The target is protein S100-B from Lates.

Target sequence: MTDLETSMATIIAVFQKYSEREGDKHKLKKSELKDLLNDELPELMAHVKDQATLDSLMESLDTDGDAECDFQEFMTFISMVTVCCHEFFEHEDE

Starting antibody Fv, with heavy and light chains each numbered sequentially: VH: QVQLVQSGAEVKKPGASVKVSCKASGYNFLTAKINWVRQAPGQGLEWMGWIFAGIDYANYAQKVQGRVTMTADTSTSTAYMDLRSLRSDDTAVYYCARDSLLSPFIGGYGMDVWGQGTTVTVSS VL: DIVMTQTPLSLSVTPGQPASISCKSSQSLEDDDGLNDLYWYLQKPGQPPQLLIYEASNRESGVPDRFSGSGSGTDFTLKISRVEAEDVGIYYCMQDRFFPATFGQGTKVEIK

The predicted pose of the binder on its target:
């Protein structure tokens, strides 16, 4: 088993777990995205203290303005967060 | 050689339960979902649900919601479908089928590998 | 649920002649990338189903080139350029854009 292939498949599976609830399974509706963030990223969401910040985050994930988040937008978000975490780790080694 | 091998035929009475197994080999079990599809005698294919083998998550067709549980054992690479409160119209051949989440890289989209089928007969 | 309607439901073909099967979906299966989540399966007598066509028009590995899929949106077609004895069975279209996945009723292809 390879950890990276498993991780990639897990990310895809988590996206689909929420996107298939209603409508096109290739898109996350705003409610589905909120559920995903709260249930799958609870530590990250614990640092989001107010509704205005949450609304801004949700809007940034809907870059084409259709009130839905596609997989590419979702992966951009995951990448940004992961890079942030990795850079923090590098400073910790200093 | 990707392969799905299912458990043997079952004969059950109405009200009983059946648990069908589907053992996977030849691929990383955690990178694919397993679909369950059934076919009543002389009828077409009916999708029952899927399980994402790499996460603890399954989702079911409305028609069987509440009577079915789909699980996976990652240590044995085996998926299971447990159908409860059996009725005579549950008599069917039950298939498991792989659908890789990494299809662009490892080839094959859709349900590209199927088990041999498990006949479940529900009769009084 | 997305309804998948196949026509005809039964087809009797002289060996060597072409065959054509239509599949219509109750909603568009075309995604934002122009790909269609439409699949064709063949179930030969006594066998499990086997994948023939994925994403409406792509042949699965090992499928003869006499099989071709076409169409987009709501209207799809499977064609067999020359039917052979080994092509006998029931053909199903299936959509996987919307939950739950749904199959057409099946089209039985026979040799006359």
């Amino acid at each position: 088993m390879t950890d990276l292939e498993t991780s990639m498949a897990t990310i895809i599976a988590v996206f689909q777990k929420y996107s298939e609830r209603e409508g096109d399974k290739h898109k996350l509706k705003k409610s589905e995205l909120k559920d995903l963030l709260n249930d799958e990223l609870p530590e990250l969401m614990a640092h989001v203290k107010d509704q205005a910040t949450l609304d801004s985050l949700m809007e940034s994930l809907d870059t084409d303005g259709d009130a839905e988040c596609d997989f590419q937008e979702f992966m951009t978000f995951i990448s940004m967060v992961t890079v942030c975490c990795h850079e923090f780790f590098e400073h910790e080694d200093e | 050689q990707v392969q799905l091998v299912q458990s043997g035929a079952e004969v059950k009475k109405p009200g009983a339960s059946v648990k069908v197994s589907c053992k996977a080999s030849g691929y990383n079990f955690l990178t694919a979902k397993i679909n369950w599809v059934r076919q009543a005698p002389g009828q077409g294919l009916e999708w029952m649900g899927w399980i994402f083998a790499g996460i603890d998550y399954a989702n079911y067709a409305q028609k069987v919601q509440g009577r079915v549980t789909m699980t996976a054992d990652t240590s044995t690479s085996t998926a299971y479908m447990d159908l409860r409160s059996l009725r005579s119209d549950d008599t069917a051949v039950y298939y498991c089928a792989r659908d890789s989440l990494l299809s662009p890289f490892i080839g094959g989209y859709g349900m590209d590998v199927w088990g041999q089928g498990t006949t479940v007969t529900v009769s009084s | 649920d997305i309804v998948m309607t196949q026509t005809p439901l039964s087809l009797s073909v002289t060996p060597g002649q072409p065959a054509s099967i239509s599949c219509k979906s109750s909603q568009s299966l075309e995604d934002d990338d122009g790909l269609n989540d439409l699949y064709w399966y063949l179930q030969k007598p006594g066998q499990p189903p086997q994948l023939l066509i994925y994403e409406a028009s792509n042949r699965e590995s090992g499928v003869p080139d006499r099989f071709s899929g076409s169409g987009s949106g709501t209207d799809f077609t499977l064609k067999i350029s020359r039917v052979e004895a080994e092509d006998v069975g029931i053909y199903y279209c299936m959509q996987d854009r919307f939950f739950p996945a749904t199959f057409g009723q099946g089209t039985k292809v026979e040799i006359k």

The structures and binding effects described here may be plausible, but all are computed predictions and none has been measured.

## Valine at heavy 55

What happens when heavy I55V shortens a side chain in CDR-H2? The candidate ranks lower than the starting design, which remains the parent sequence.

Isoleucine lies against A13 and V14 on a target helix. Valine, one carbon smaller, touches target T10 instead. Heavy Y57 picks up V14, but heavy T31 loses target A9. The extra reach of isoleucine probably helps it cover this small nonpolar patch.

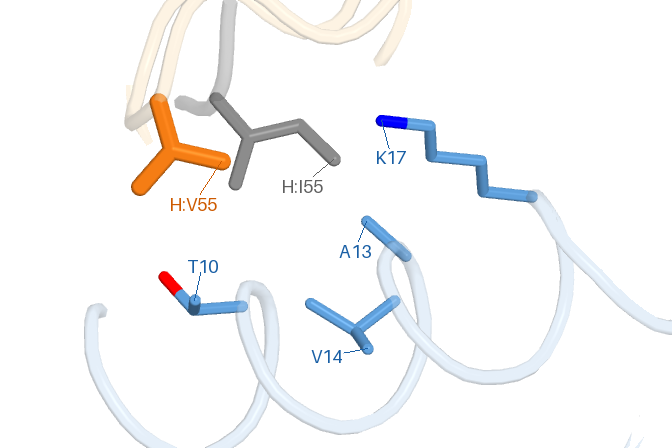
Heavy I55V beside target T10, A13, V14 and K17, with the old side chain in gray, the new one in orange and target residues in blue. In every panel, a dashed line is a polar contact in that particular model; the text follows the consensus of the predictions, so the two can differ.

## Both CDR3 loops

How does the antibody fare with heavy L102H and light F98E? The calculation strongly disfavors the pair, and the parent sequence stays.

Heavy L102 normally rests on E5, M8 and A9 of the target helix, while light F98 covers G23 and D24 in the loop beyond it. The candidate has no reliable pose, so its contacts are unknown. Both substitutions replace a hydrophobic side chain with a polar one, and either could be responsible.

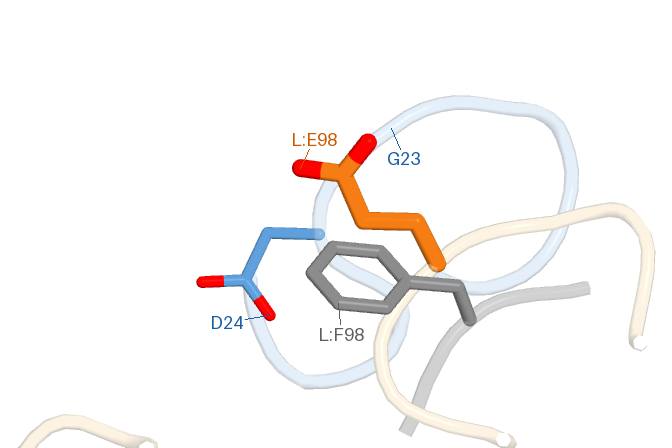
Light F98E with target G23 and D24.

## Heavy 52 and 55

What do heavy F52M and heavy I55K, both in CDR-H2, do together? The result is expected to be a weaker binder and is set aside.

In the parent sequence, heavy F52 touches target A13 and Q16, and heavy I55 touches A13 and V14. The candidate cannot be placed on the target with confidence. Exchanging a rigid ring and a branched hydrocarbon for two flexible chains, one of them charged, may loosen the fit around A13.

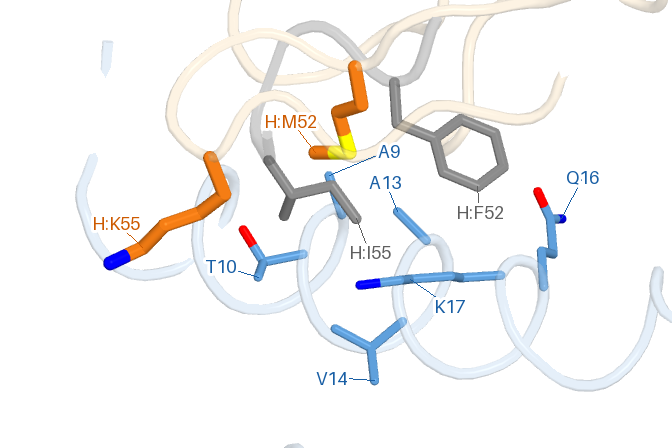
Heavy F52M and I55K with target A9, T10, A13, V14, Q16 and K17.

## Glycine in CDR-L1

Does light D32G make a difference? The ranking is essentially unchanged, and the parent sequence is retained.

The aspartate forms a salt bridge with target K27, whereas glycine makes no lasting contact. That bridge apparently contributes little, as is common when charged groups can interact just as well with water.

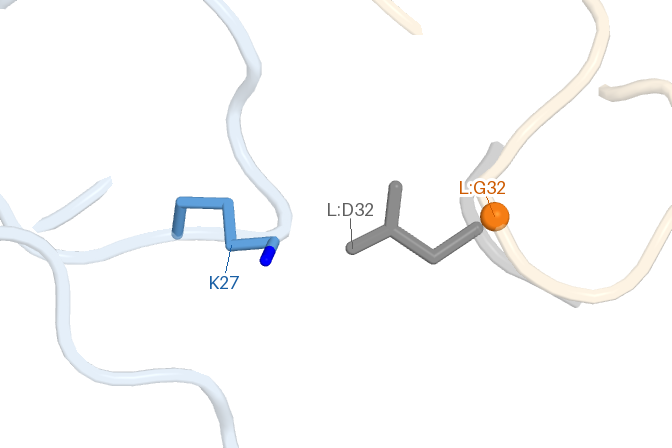
Light D32G with target K27.

## Light 32 and 97

What comes of pairing light D32S in CDR-L1 with light R97K in CDR-L3? The modelled interface improves, and this candidate becomes the parent sequence.

Serine gives up the salt bridge and only grazes target K27. Lysine does what arginine did, lying against target D24, forming a salt bridge with it and keeping a hydrogen bond between its own backbone and that of target K25. Heavy T31 loses target A9. These contacts do not explain the gain, and neither substitution can be credited alone.

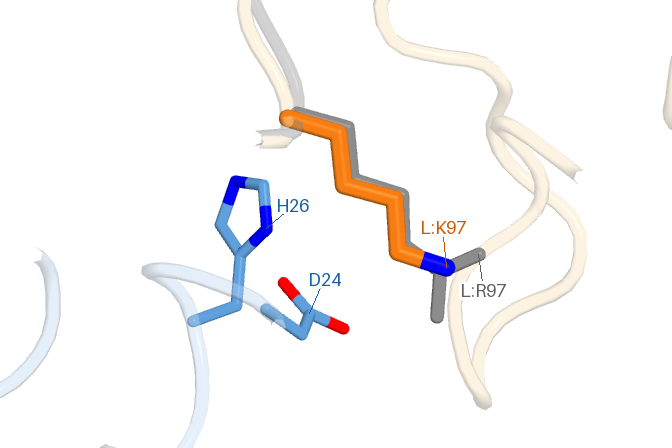
Light R97K with target D24 and H26.

## Heavy 54 and light 97

How do heavy G54N in CDR-H2 and light K97L affect the design? The calculation favors them, and both join the parent sequence.

Glycine has no consistent contact with the target, but asparagine forms a hydrogen bond to the backbone of target A9. Leucine sacrifices the salt bridge to target D24, yet fits against both D24 and H26 and preserves the backbone bond to K25. Light D31 also reaches H26, heavy T31 regains A9, and heavy F52 shifts from target A9 and T10 to Q16.

The new hydrogen bond, the broader packing or both could account for the gain. A positive charge at light 97 seems dispensable.

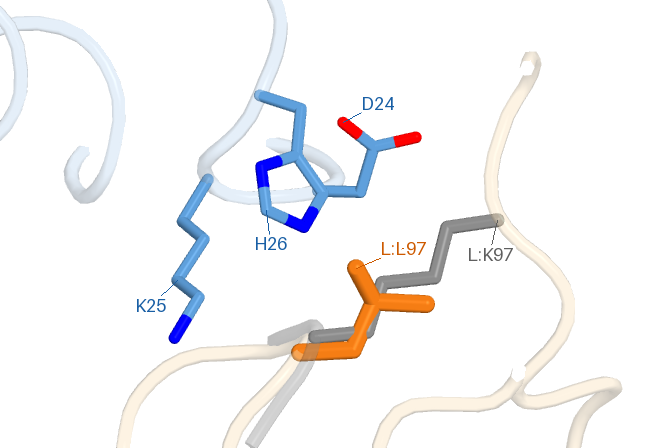
Light K97L with target D24, K25 and H26.

## Heavy 30 and 52

What if heavy L30Y adds a ring to CDR-H1 while heavy F52L removes one from CDR-H2? The candidate ranks far lower, so neither is kept.

Tyrosine touches target T6 just as leucine did. Leucine at heavy 52 holds target A13 but loses Q16. Heavy N28 and Y57 lose hydrogen bonds to target T6 and E20, respectively, and heavy I55 leaves V14. Heavy T31 gains target M1 and heavy K33 gains a salt bridge to E20, apparently without compensating. Such scattered changes suggest a disturbed fit along the helix, which either substitution might cause.

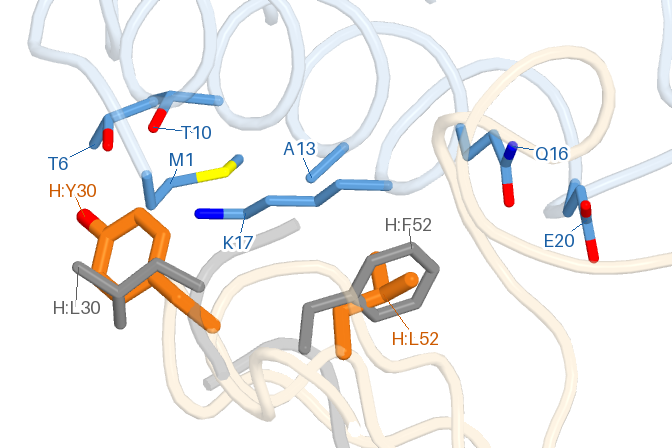
Heavy F52L and L30Y with target M1, T6, T10, A13, Q16, K17 and E20.

## Histidine at heavy 50

What is the effect of heavy W50H in CDR-H2? This candidate is expected to be a stronger binder and takes over as the parent sequence.

Tryptophan and histidine can each donate a hydrogen bond from a ring nitrogen, and both bond to target E20. The gain belongs to this single substitution, although the contacts do not reveal why. A smaller, more polar ring may be easier to accommodate beside a carboxylate.

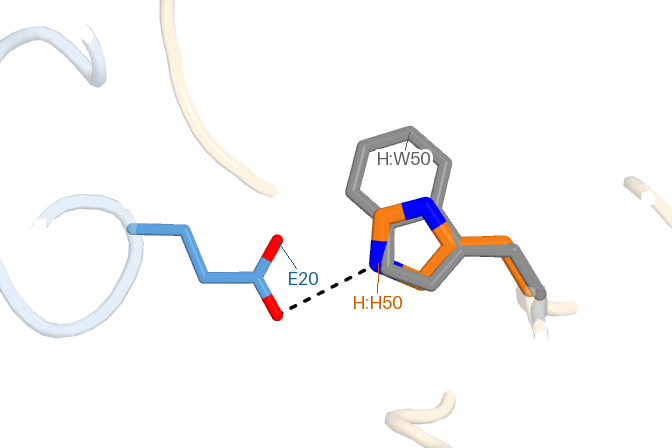
Heavy W50H with target E20.

## Heavy 57 and light 97

Where does heavy Y57H in CDR-H2, combined with light L97R, leave the design? The modelled interface deteriorates, and the parent sequence stands.

Histidine keeps the tyrosine's contact with target K17. Arginine restores the salt bridge to target D24 and retains the backbone bond to K25, but loses leucine's packing on D24 and H26. Light D96 also loses a backbone hydrogen bond with K25. New polar contacts appear, from heavy K33 to target Q16 and E20 and from light F99 to the backbone of G23, without rescuing the candidate. Close packing may matter more than charge at light 97, though the histidine could also be the cause.

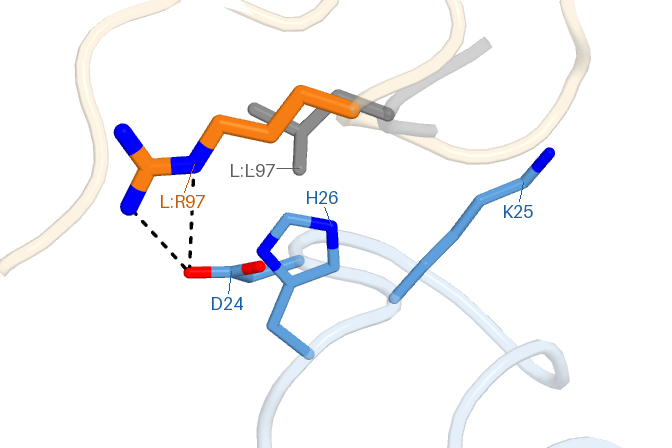
Light L97R with target D24, K25 and H26.

## Valine in CDR-H3

How does the single substitution heavy L101V fare? It is disfavored by the calculation and is not carried forward.

Leucine spans target A9, I12 and A13, which lie on neighboring turns of the helix. Valine reaches only A9, and heavy I106 loses target E5 as well. Both side chains are hydrophobic, so the likely problem is that valine is too short to fill the space.

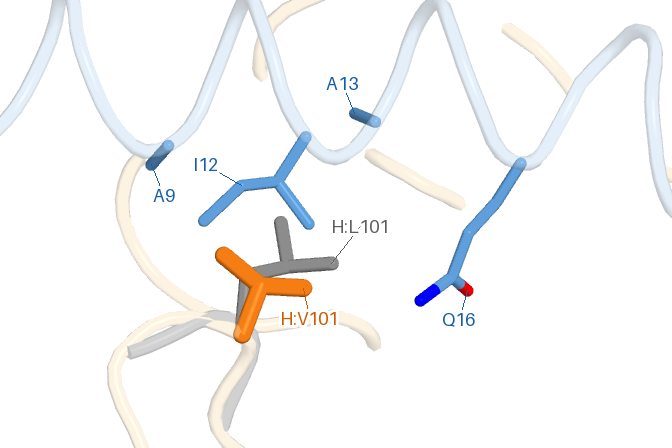
Heavy L101V with target A9, I12, A13 and Q16.

## Glutamate at light 98

What does light F98E do on its own? The candidate ranks about level with the parent sequence, which stays in place.

Glutamate keeps target G23 but loses the ring's contact with D24, and light D96 loses its backbone hydrogen bond with target K25. The aromatic ring therefore seems optional. This also points to heavy L102H as the likelier cause of the earlier pair's steep drop, although the parent sequence has since changed.

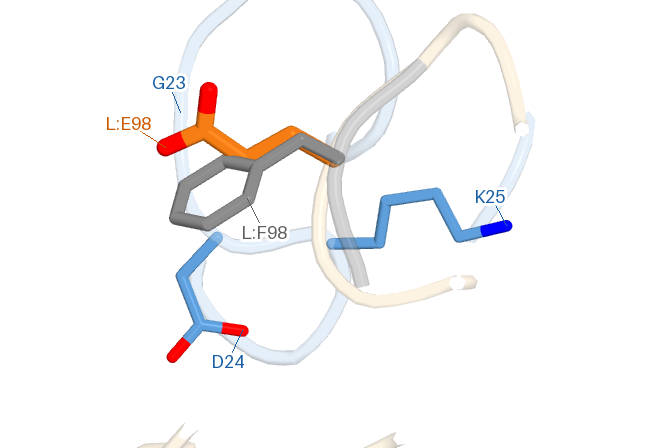
Light F98E with target G23, D24 and K25.

## Proline at heavy 55

How does CDR-H2 respond to heavy I55P? The modelled interface deteriorates sharply, and isoleucine stays.

In the current parent sequence, isoleucine covers target A13, V14 and K17. Proline touches only V14. Heavy N54 trades its hydrogen bond to the A9 backbone for one to target T10, and heavy K33 gains one to Q16. As with valine, lost reach is a plausible cause, and proline's restricted backbone may also reshape the loop.

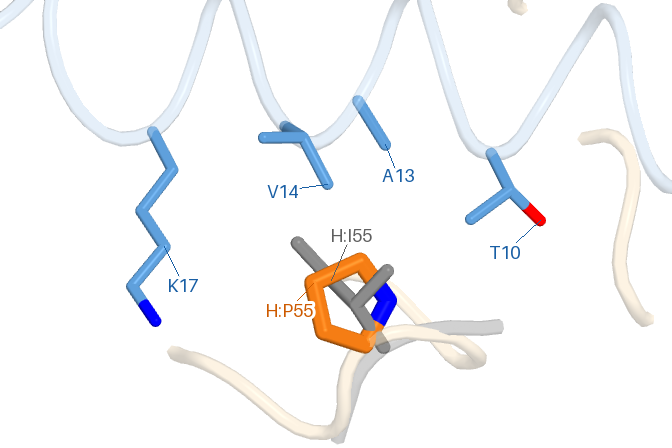
Heavy I55P with target T10, A13, V14 and K17.

## Heavy 57 and 102

What follows from combining heavy Y57H with heavy L102K? The candidate is expected to be a much weaker binder, so the parent sequence is unchanged.

Histidine again touches target K17. Lysine, however, makes no sustained contact where leucine covered target E5, M8 and A9. In CDR-H1, heavy N28 and L30 lose target T6, and heavy T31 loses A9. Heavy T31 and F105 now touch target M1, and heavy K33 pairs with E20.

The start of the helix appears to sit differently, perhaps because a charged side chain is poorly suited to covering M8 and A9. Y57H has never been tried alone, so its share is unknown.

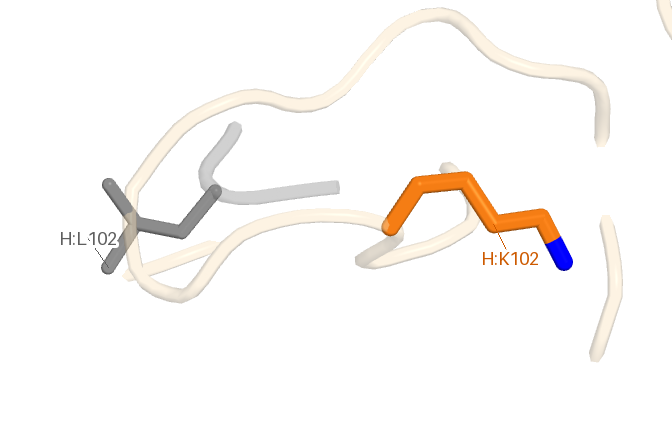
Heavy L102K with the old binder laid onto the new pose, where no target residue is close enough to be drawn.

## Heavy 52 and 102

How do heavy F52Y and heavy L102R work together? They rank below the parent sequence, and both are dropped.

Tyrosine keeps target A13 and Q16, reaches E20 and adds hydrogen bonds to Q16 and E20. Arginine, like lysine before it, makes no stable contact in place of leucine's. The same CDR-H1 contacts with target T6 and A9 vanish, while heavy T31 meets M1 and heavy F105 meets M1 and E5. The repeated pattern implicates the loss of heavy L102. Whether tyrosine would help alone remains open.

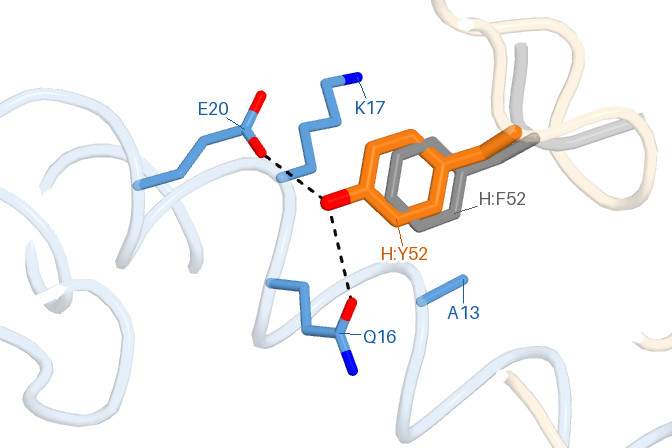
Heavy F52Y with target A13, Q16, K17 and E20.

## Heavy 30 and 57

What does the calculation make of heavy L30P with heavy Y57R? It disfavors them heavily, and the parent sequence is kept.

Heavy L30 and Y57 ordinarily rest on target T6 and K17, toward opposite ends of the helix. No dependable pose emerges for the candidate. Proline might distort CDR-H1, and arginine would bring a positive charge near K17, but these possibilities cannot be separated.

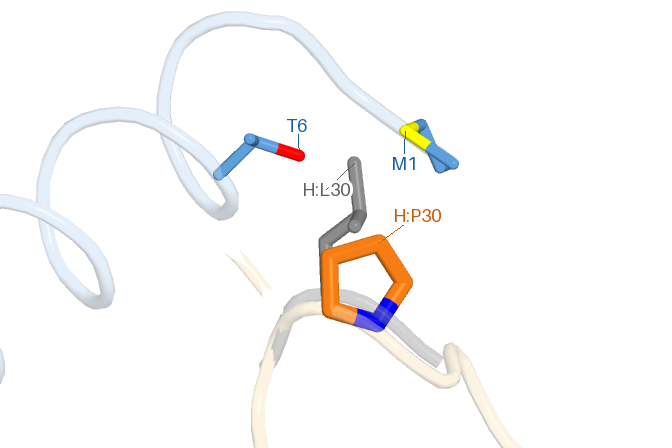
Heavy L30P with target M1 and T6.

## Arginine at heavy 55

What happens with heavy I55R? The candidate ranks well below the parent sequence and is discarded.

Its pose is too uncertain for contacts to be assigned. Arginine would put a long, charged side chain where isoleucine meets target A13, V14 and the likewise positive K17. Together with the valine, proline and paired lysine results, this suggests that the site needs both a particular shape and nonpolar character.

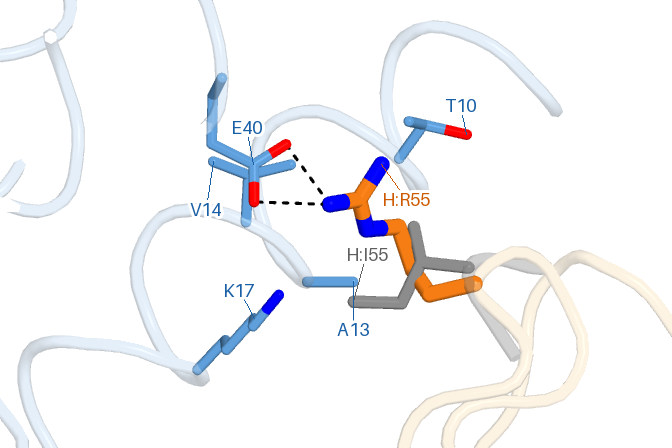
Heavy I55R with target T10, A13, V14, K17 and E40.

## Leucine at heavy 31

Does heavy T31L in CDR-H1 alter the picture? The modelled interface is about as good as before, and the parent sequence is retained.

Threonine touches target A9, whereas the larger leucine touches E5 instead. Heavy N28 loses its hydrogen bond to target T6. The exchange seems to balance out, suggesting some tolerance at this position.

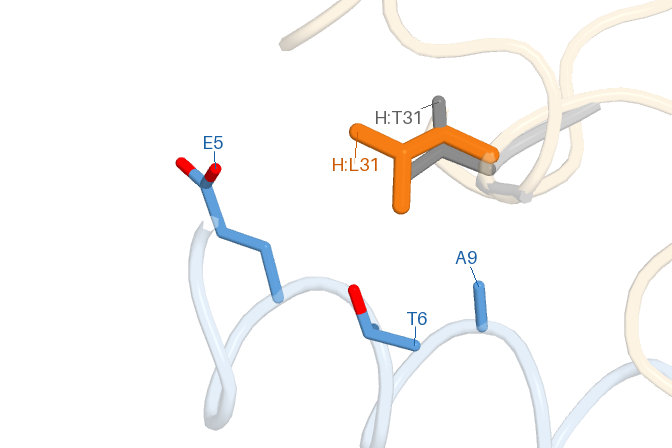
Heavy T31L with target E5, T6 and A9.

## What the target wants

The best design is the candidate that introduced heavy W50H. It also carries heavy G54N, light D32S and light R97L, the last reached by way of lysine. It ranks far above the starting design, and its interface is predicted with confidence.

Final sequence: VH: QVQLVQSGAEVKKPGASVKVSCKASGYNFLTAKINWVRQAPGQGLEWMGHIFANIDYANYAQKVQGRVTMTADTSTSTAYMDLRSLRSDDTAVYYCARDSLLSPFIGGYGMDVWGQGTTVTVSS VL: DIVMTQTPLSLSVTPGQPASISCKSSQSLEDSDGLNDLYWYLQKPGQPPQLLIYEASNRESGVPDRFSGSGSGTDFTLKISRVEAEDVGIYYCMQDLFFPATFGQGTKVEIK

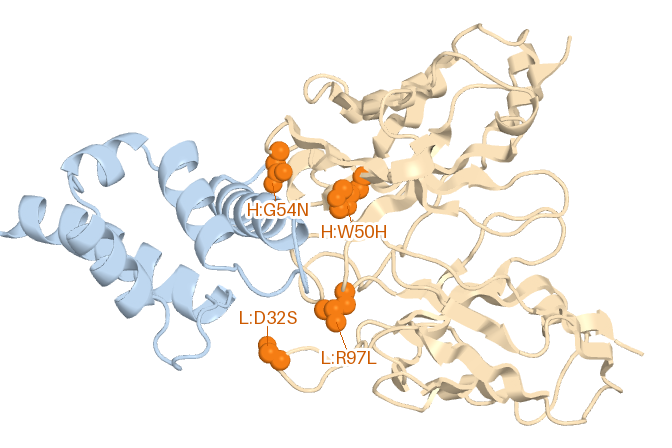
The final complex, with the target in pale blue, the binder in pale orange and side chains that differ from the start as orange spheres.

The predictions favor well-fitted hydrophobic side chains along the target helix. Heavy L101 covers A9, I12 and A13, and heavy I55 covers A13, V14 and K17, with single substitutions supporting both. Paired substitutions also argue for keeping heavy L102 over E5, M8 and A9 and, less directly, heavy F52, L30 and Y57.

Among polar contacts, the calculation prefers histidine to tryptophan at heavy 50, where it joins heavy N59 in bonding to target E20. Asparagine at heavy 54, bonded to the A9 backbone, is favored in combination with leucine at light 97, which lies against D24 and H26 and keeps the backbone bond to K25. The best design also holds this target loop through light D96, which forms a salt bridge with K25, and light D37, which bonds to H26. The salt bridges from light 32 and 97 appear expendable, and light 98 and heavy 31 tolerate the alternatives tried.

The predictions weigh against shortening heavy 55 or 101, placing proline or a positive charge at heavy 55, and replacing heavy L102 with a polar or charged residue. In these models, extra hydrogen bonds and salt bridges do not make up for lost packing on the helix.